Interviewer: The target is Polymerase beta nucleotidyltransferase domain-containing protein, from Bacteria: MQRLLTENIDRIRALCISYNVKSLFAFGSVCTDRFNEESDVDLLISFNPMEYGEYADTYFELAEKFENLLHRPVDLVTDKSLSNPYFIESINQTKTLIYGA

The starting nanobody, numbered sequentially along its chain, is: AVQLQASGGGFVQPGGSLRLSCAASGFTSGIRVMGWFRQAPGKEREFVSAIYLRYGITYYADSVKGRFTISRDNSKNTVYLQMNSLRAEDTATYYCARSRRFLPELIWRASGYDVWGQGTQVTVSS

In silico complex, binder last:
Amino acid sequence: MQRLLTENIDRIRALCISYNVKSLFAFGSVCTDRFNEESDVDLLISFNPMEYGEYADTYFELAEKFENLLHRPVDLVTDKSLSNPYFIESINQTKTLIYGA
Amino acid sequence: AVQLQASGGGFVQPGGSLRLSCAASGFTSGIRVMGWFRQAPGKEREFVSAIYLRYGITYYADSVKGRFTISRDNSKNTVYLQMNSLRAEDTATYYCARSRRFLPELIWRASGYDVWGQGTQVTVSS
């Protein structure tokens, strides 16, 4: 897991607490030696239960907060978006736990 | 700012094909999803297709599944909609749109998109 994440780990975890996050994983290039200055940060997120309208607002605000914190484009993928088996397999090959169980 | 240019519309007979293009220009680094919507006169805009650009995951309205194919050319910041087996009910102005976020619950809704291109007219008639 890249220094970009480990150097900011306490702030990332604080955002997770503030935004009702159940779990957060990194995946993709940020978990490999292929990560570079042009790479997006790929995150897989699951939220604790909340109202539908609250869910969308929480997602958009948190995605922006992560981008501001990391100074990188962040691709914040939800567990509810995982229906493509090739995408699921790709995530599972590199995913690394950041927050939660 | 990002700007979207939709093109490739035209007049075609039932059963025919067209390919629409949506070219993105300007500040394109924040684009996550590109979508196609269509609007017939007197009707609301309706979802047609979308693509999550980073991983190439595609979405289609039930009315177009099997007939339309969305694809991308990341080197040109361009998304295509291949429309086959066209029907009269496909007649509409087609709009492309982008979202900065990939949230599947909103991919089907116009409200999930914050930048819209000018439309391109598709007319299917005998």
């Amino acid at each position: 897991m890249q220094r970009l994440l480990t150097e900011n780990i306490d702030r990332i975890r604080a955002l997770c607490i503030s935004y009702n996050v159940k779990s957060l994983f990194a995946f993709g290039s940020v978990c490999t030696d292929r990560f570079n200055e042009e790479s997006d940060v790929d995150l897989l997120i699951s939220f604790n239960p909340m109202e539908y309208g609250e869910y969308a607002d929480t997602y958009f605000e948190l995605a922006e907060k992560f981008e501001n914190l990391l100074h990188r484009p962040v691709d914040l993928v939800t567990d509810k978006s995982l229906s493509n088996p090739y995408f699921i397999e790709s995530i599972n090959q590199t995913k690394t736990l950041i927050y939660g169980a | 700012a990002v700007q979207l240019q939709a093109s490739g519309g035209g007049f075609v007979q039932p059963g025919g094909s067209l390919r629409l293009s949506c070219a993105a220009s300007g500040f394109t680094s924040g684009i996550r999803v590109m979508g196609w919507f269509r609007q017939a006169p007197g009707k609301e805009r309706e979802f047609v297709s979308a693509i999550y650009l980073r991983y190439g995951i595609t979405y289609y309205a039930d009315s177009v599944k099997g007939r339309f194919t969305i694809s991308r050319d990341n080197s040109k910041n361009t998304v295509y909609l291949q429309m086959n087996s066209l029907r009269a009910e496909d007649t509409a102005t087609y709009y492309c749109a982008r979202s900065r976020r990939f949230l599947p619950e909103l991919i089907w809704r116009a409200s999930g998109y914050d930048v819209w291109g000018q439309g391109t007219q598709v007319t299917v008639s005998s």

Designer: All structures and binding changes here are computed predictions, not measurements.

Interviewer: The first step is R to K at position 101, in the binder's CDR3 loop. Would that likely compromise its hold on the target?

Designer: The starting design has no reliable placement on the target, so R101's partners are unknown. Yes, the predicted hold weakens. Lysine keeps the positive charge, which suggests that arginine's reach or its broad hydrogen-bonding tip matters too.

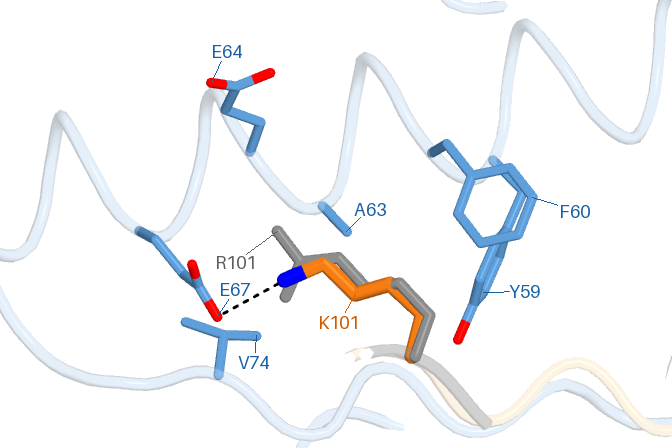
R to K at position 101, with the old side chain gray, the new one orange, and target residues including F60, E64 and E67 blue. Each close-up shows one of several predicted models, with close polar atoms joined by dashes; a bond that most other predictions lack is treated as absent in the text.

Interviewer: Give me a call on its neighbor, R to S at position 100: keep, cut, or indifferent?

Designer: R100's contacts are equally uncertain. Cut; predicted binding worsens. Serine gives up both length and charge, and either loss could be responsible.

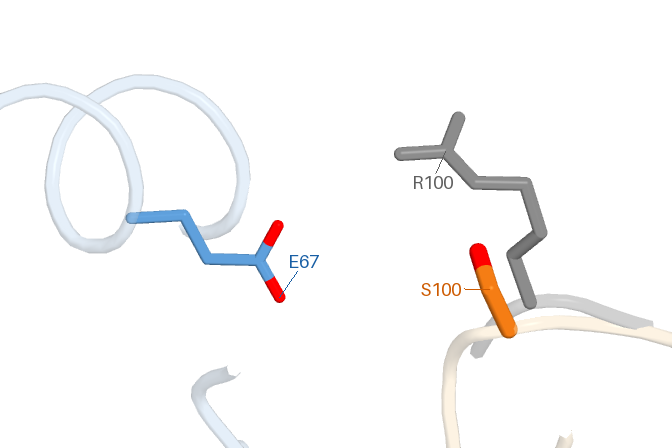
R to S at position 100, with target E67.

Interviewer: Does Y to F at position 52, in CDR2, undermine what the parent sequence already does?

Designer: I can't assign Y52 a partner in this parent. Yes, the replacement undermines modelled binding. Phenylalanine keeps the ring and lacks only the hydroxyl, so that group may supply a useful hydrogen bond.

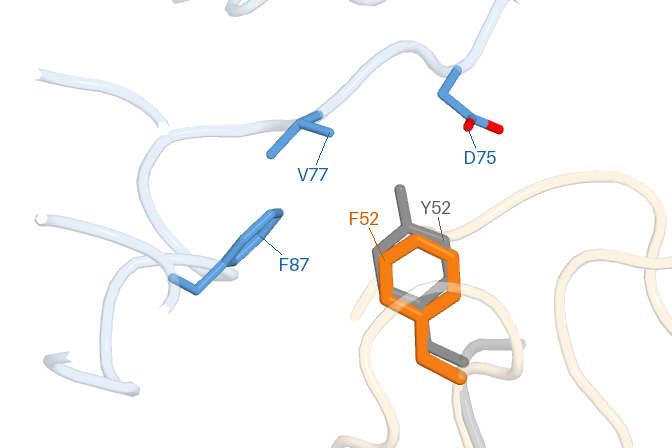
Y to F at position 52, with target D75, V77 and F87.

Interviewer: Following Y to L at position 52 and R to S at position 101, how does the binder compare with the parent sequence?

Designer: Neither old residue has dependable contacts to cite. The variant is predicted to bind worse. An aromatic ring and a positive charge disappear together, so I can't divide the cost between them.

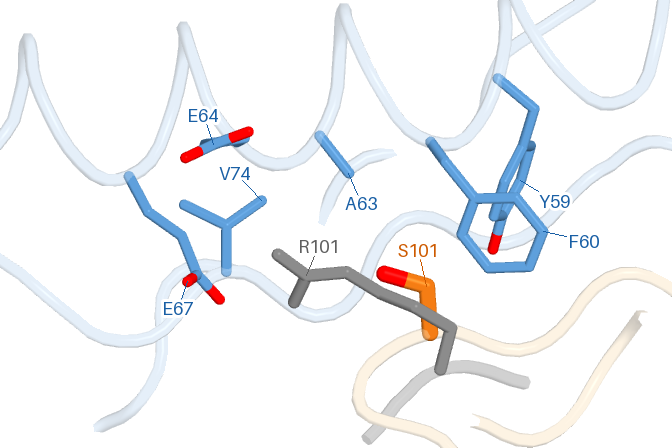
R to S at position 101, with target residues including Y59, F60, E64 and E67.

Interviewer: Would taking R to L at position 32, in CDR1, with Y to K at position 55, in CDR2, improve our hit?

Designer: What binder R32 and Y55 touch is unresolved here. No, it's a predicted setback. One loop loses a charge while the other trades a ring for a charge, and no trustworthy structure shows which matters.

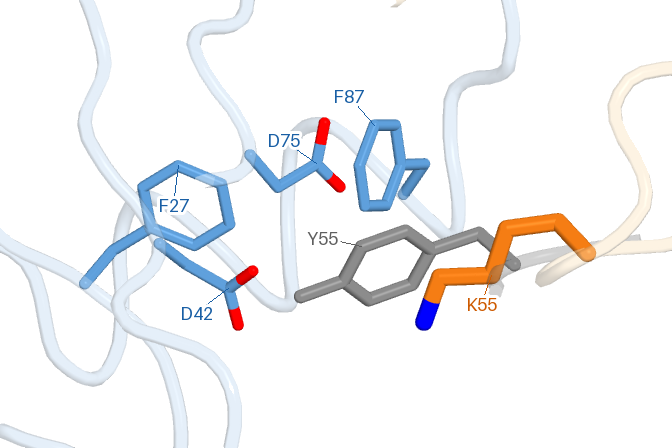
Y to K at position 55, with target F27, D42, D75 and F87.

Interviewer: What is the expected binding outcome of Y to H at position 52?

Designer: Y52's surroundings are still undefined. I expect diminished binding. Histidine is aromatic and can form hydrogen bonds, but its smaller ring may not put a polar group where tyrosine does.

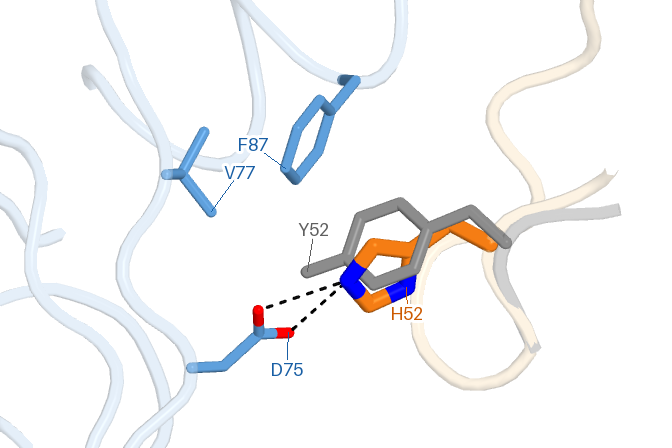
Y to H at position 52, with target D75, V77 and F87.

Interviewer: Would R to N at position 54, together with F to S at position 102, likely compromise the hold?

Designer: These sit in CDR2 and CDR3, with no clear partners. Yes, the modelled hold loosens. Both replacements put a smaller, neutral polar group in place of a large side chain, possibly sacrificing a charge pair, some packing, or both.

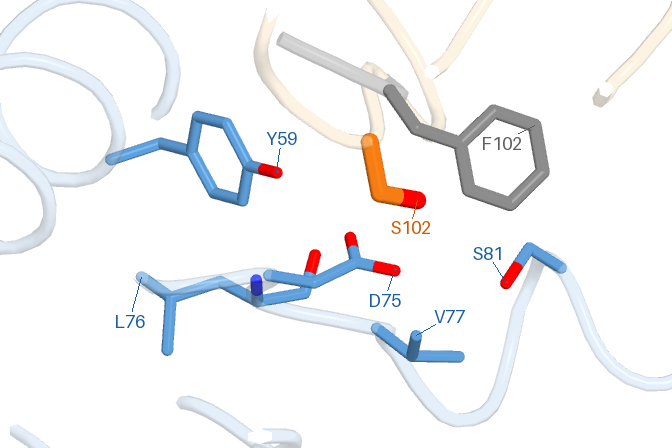
F to S at position 102, with target Y59, D75, L76, V77 and S81.

Interviewer: And R to Y at position 54 alone: keep, cut, or indifferent?

Designer: R54 can't be located against the target in this parent. Cut; computed binding worsens. Tyrosine is large but neutral, so bulk apparently doesn't substitute for arginine's charge or flexibility.

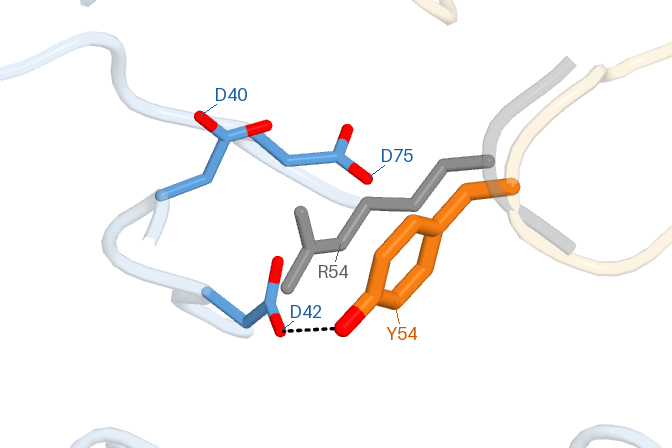
R to Y at position 54, with target D40, D42 and D75.

Interviewer: Does Y to V at position 52 undermine the parent sequence?

Designer: Again I have no firm contacts for Y52. Yes, predicted binding suffers. Phenylalanine and histidine also fall short, as does leucine in a paired replacement, so the position seems to want tyrosine's ring and hydroxyl together. The starting design remains the parent sequence.

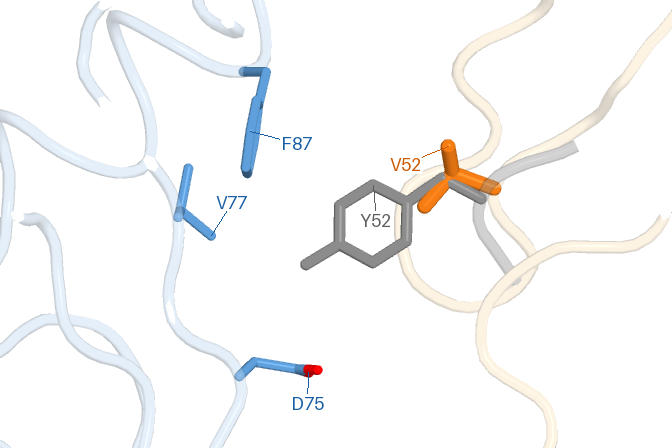
Y to V at position 52, with target D75, V77 and F87.

Interviewer: Following F to Y at position 102, how does the binder compare?

Designer: F102 has no established partner. The variant is predicted to bind better and becomes the parent sequence. The complex now has a well-defined arrangement, with Y102 resting against target S81. A hydroxyl may suit that polar neighborhood while the ring preserves bulk, though no specific hydrogen bond accounts for the gain.

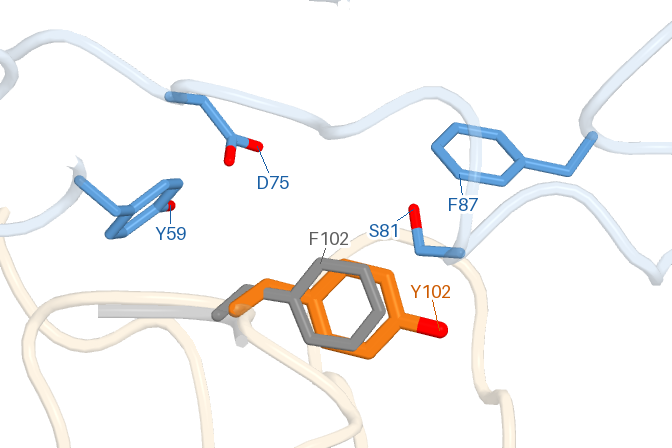
F to Y at position 102, with target Y59, D75, S81 and F87.

Interviewer: Would swapping that parent for a variant with L to K at position 106 improve our hit?

Designer: L106, in CDR3, lies against target F60. No, it's a large predicted setback, and leucine stays. The binder no longer settles into a reliable position. Lysine probably brings a charge onto a hydrophobic surface, where shedding its surrounding water is costly.

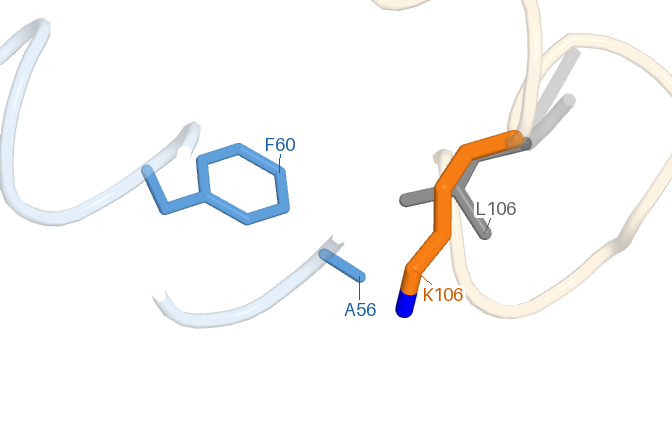
L to K at position 106, with target A56 and F60.

Interviewer: What is the expected outcome of R to Y at position 32?

Designer: R32 forms salt bridges with target D40 and D75, presses against D75, and hydrogen-bonds to the backbone of V74. Expected binding improves, so the replacement carries forward. Y32 hydrogen-bonds to target D40 and the backbone of D75, and lies across D40, V74 and D75. That mix of packing and polar contact may outweigh the salt bridges.

Elsewhere, binder Y52 gains contact with target D75, and binder L103 shifts from target Y55 to F60. Binder E105 also leaves target Y55, and the binder's own Y55 loses a hydrogen bond to target S90.

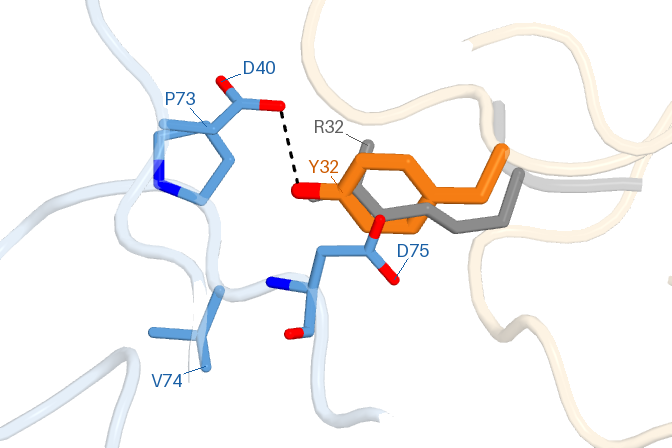
R to Y at position 32, with target D40, P73, V74 and D75.

Interviewer: Would Y to G at position 55 likely compromise the hold?

Designer: Binder Y55 leans on target F87. Yes, the predicted hold weakens sharply, so tyrosine is retained. The variant has no dependable placement. Glycine removes the ring contact and makes the backbone more flexible, and either could unsettle CDR2.

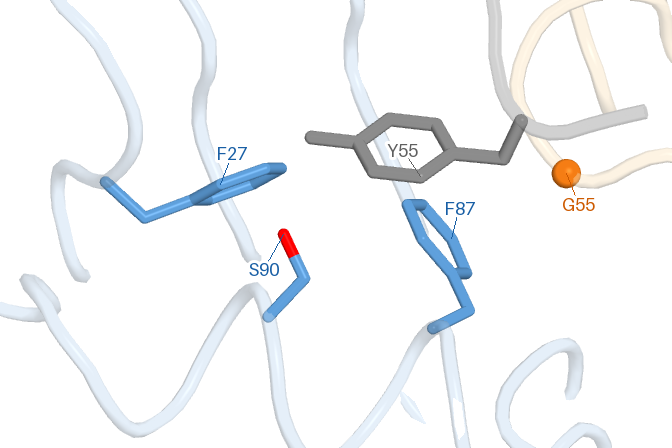
Y to G at position 55, with target F27, F87 and S90.

Interviewer: Give me a call on P to A at position 104 with L to Y at position 106.

Designer: In CDR3, P104 touches target S81 and L106 touches target F60. Keep both; predicted binding improves. A104 still meets S81 and adds a hydrogen bond to it through its own backbone, possibly because alanine has the amide hydrogen that proline lacks. Y106 covers target A56 as well as F60, offering a broad, uncharged face that lysine cannot. Binder L103 also picks up target Y55 and T78. Since the replacements arrive together, neither gets the credit alone.

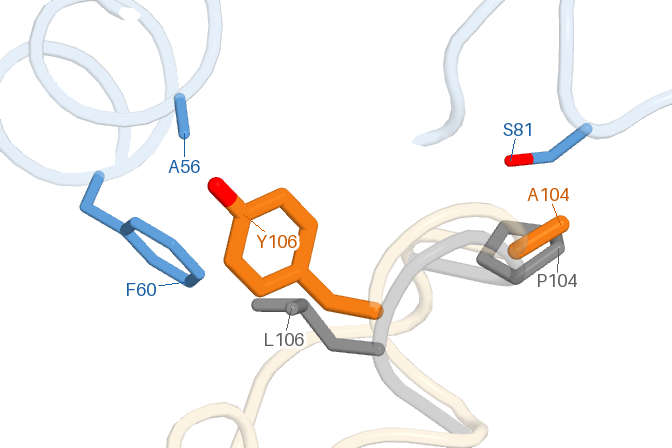
L to Y at position 106 and P to A at position 104, with target A56, F60 and S81.

Interviewer: Does S to V at position 29, with R to K at position 100, undermine what this parent does well?

Designer: S29, in CDR1, only grazes target P73, while R100 forms salt bridges with target E64 and E67. Yes, modelled binding falls steeply, and the pair is dropped. The binder's position becomes uncertain. I suspect lysine bridges the glutamates less well than arginine, which fits the earlier loss with serine at position 100, but the valine could contribute too.

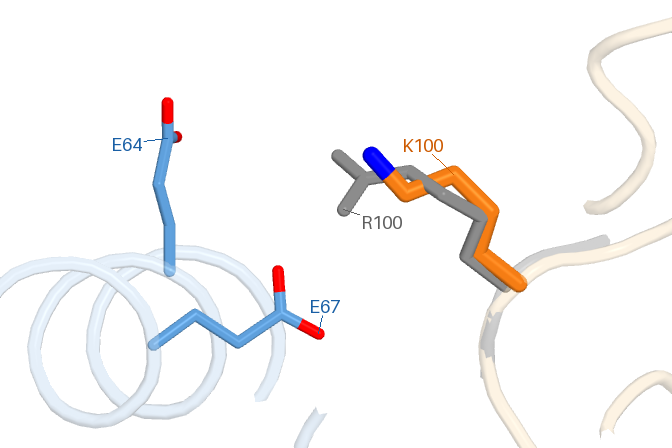
R to K at position 100, with target E64 and E67.

Interviewer: Following Y to R at position 32, how does the binder compare with the parent sequence?

Designer: Y32 spans target D40, V74 and D75, with hydrogen bonds to D40 and the D75 backbone. The reversal is predicted to bind worse, so tyrosine stays. Arginine recovers its salt bridges to D40 and D75 and its bond to the V74 backbone, but its packing shrinks to D75. Both directions of this exchange suggest that fit matters more here than matching charge.

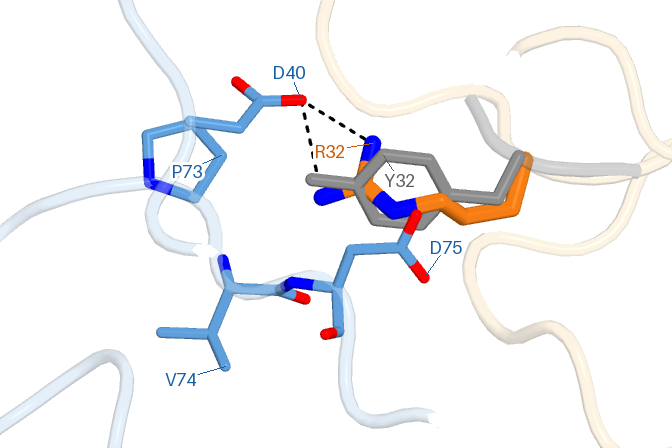
Y to R at position 32, with target D40, P73, V74 and D75.

Interviewer: Would G to V at position 112 improve our hit?

Designer: G112, in CDR3, makes no consistent contact with the target. Yes, it's a predicted improvement, and it is kept. V112 reaches target F60, while binder Y106 moves off F60 onto target Y55. The added nonpolar side chain probably lets the loop cover more of this aromatic patch.

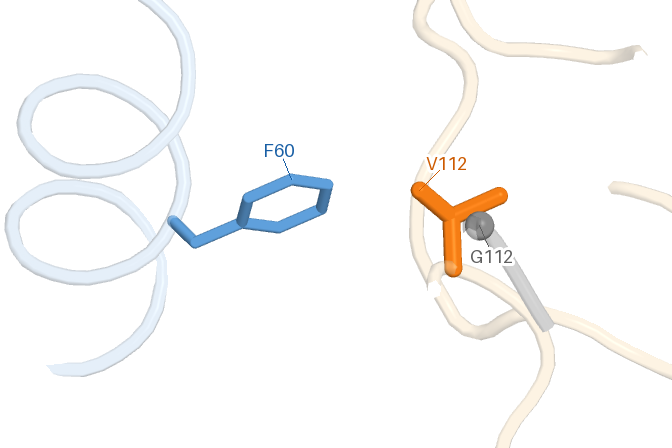
G to V at position 112, with target F60.

Interviewer: Which design ranks best overall?

Designer: The one combining R to Y at position 32, F to Y at position 102, P to A at position 104, L to Y at position 106 and G to V at position 112. It has a confidently modelled interface and is predicted to bind far better than the start. Its sequence is: AVQLQASGGGFVQPGGSLRLSCAASGFTSGIYVMGWFRQAPGKEREFVSAIYLRYGITYYADSVKGRFTISRDNSKNTVYLQMNSLRAEDTATYYCARSRRYLAEYIWRASVYDVWGQGTQVTVSS

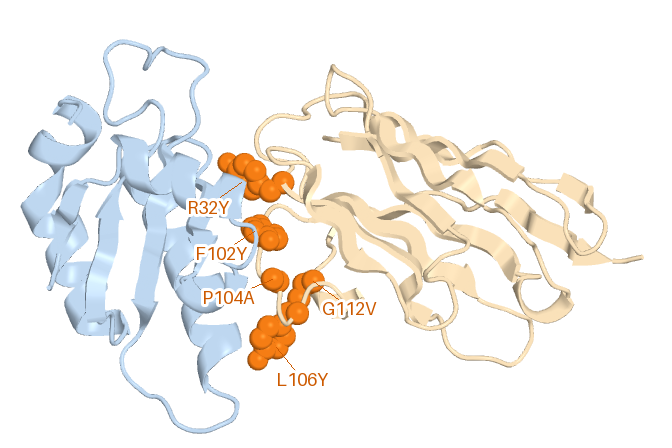
The whole final complex, with the target pale blue, the binder pale orange, and side chains that differ from the start as orange spheres.

Interviewer: So what does this target want from a binder?

Designer: The predictions favor arginine at binder positions 100 and 101, both paired with E64 and E67 on a target helix, and at position 54, paired with target D42 and D75. R101 also lies along target Y59, F60 and A63. Yet acidic partners don't always call for a positive charge. Tyrosine is preferred at positions 32 and 52, where it combines packing with hydrogen bonds around target D40 and D75. The bond from Y52 to D75 may explain why that position's substitutes fare worse.

The target's helical patch of Y55, A56, Y59 and F60 favors hydrophobic or aromatic cover, supplied by binder L103, Y106 and V112. Target S81 is met by the binder's Y102 and the backbone of A104, although A104 and Y106 are supported only as a pair. Target F87 is covered by binder Y52, Y55 and I57, and in this design binder Y55 also hydrogen-bonds to target S90.

The predictions argue against lysine at position 106, stripping the ring from position 55, removing the hydroxyl at position 52 or 102, and treating lysine as interchangeable with the arginines that face the target's glutamates.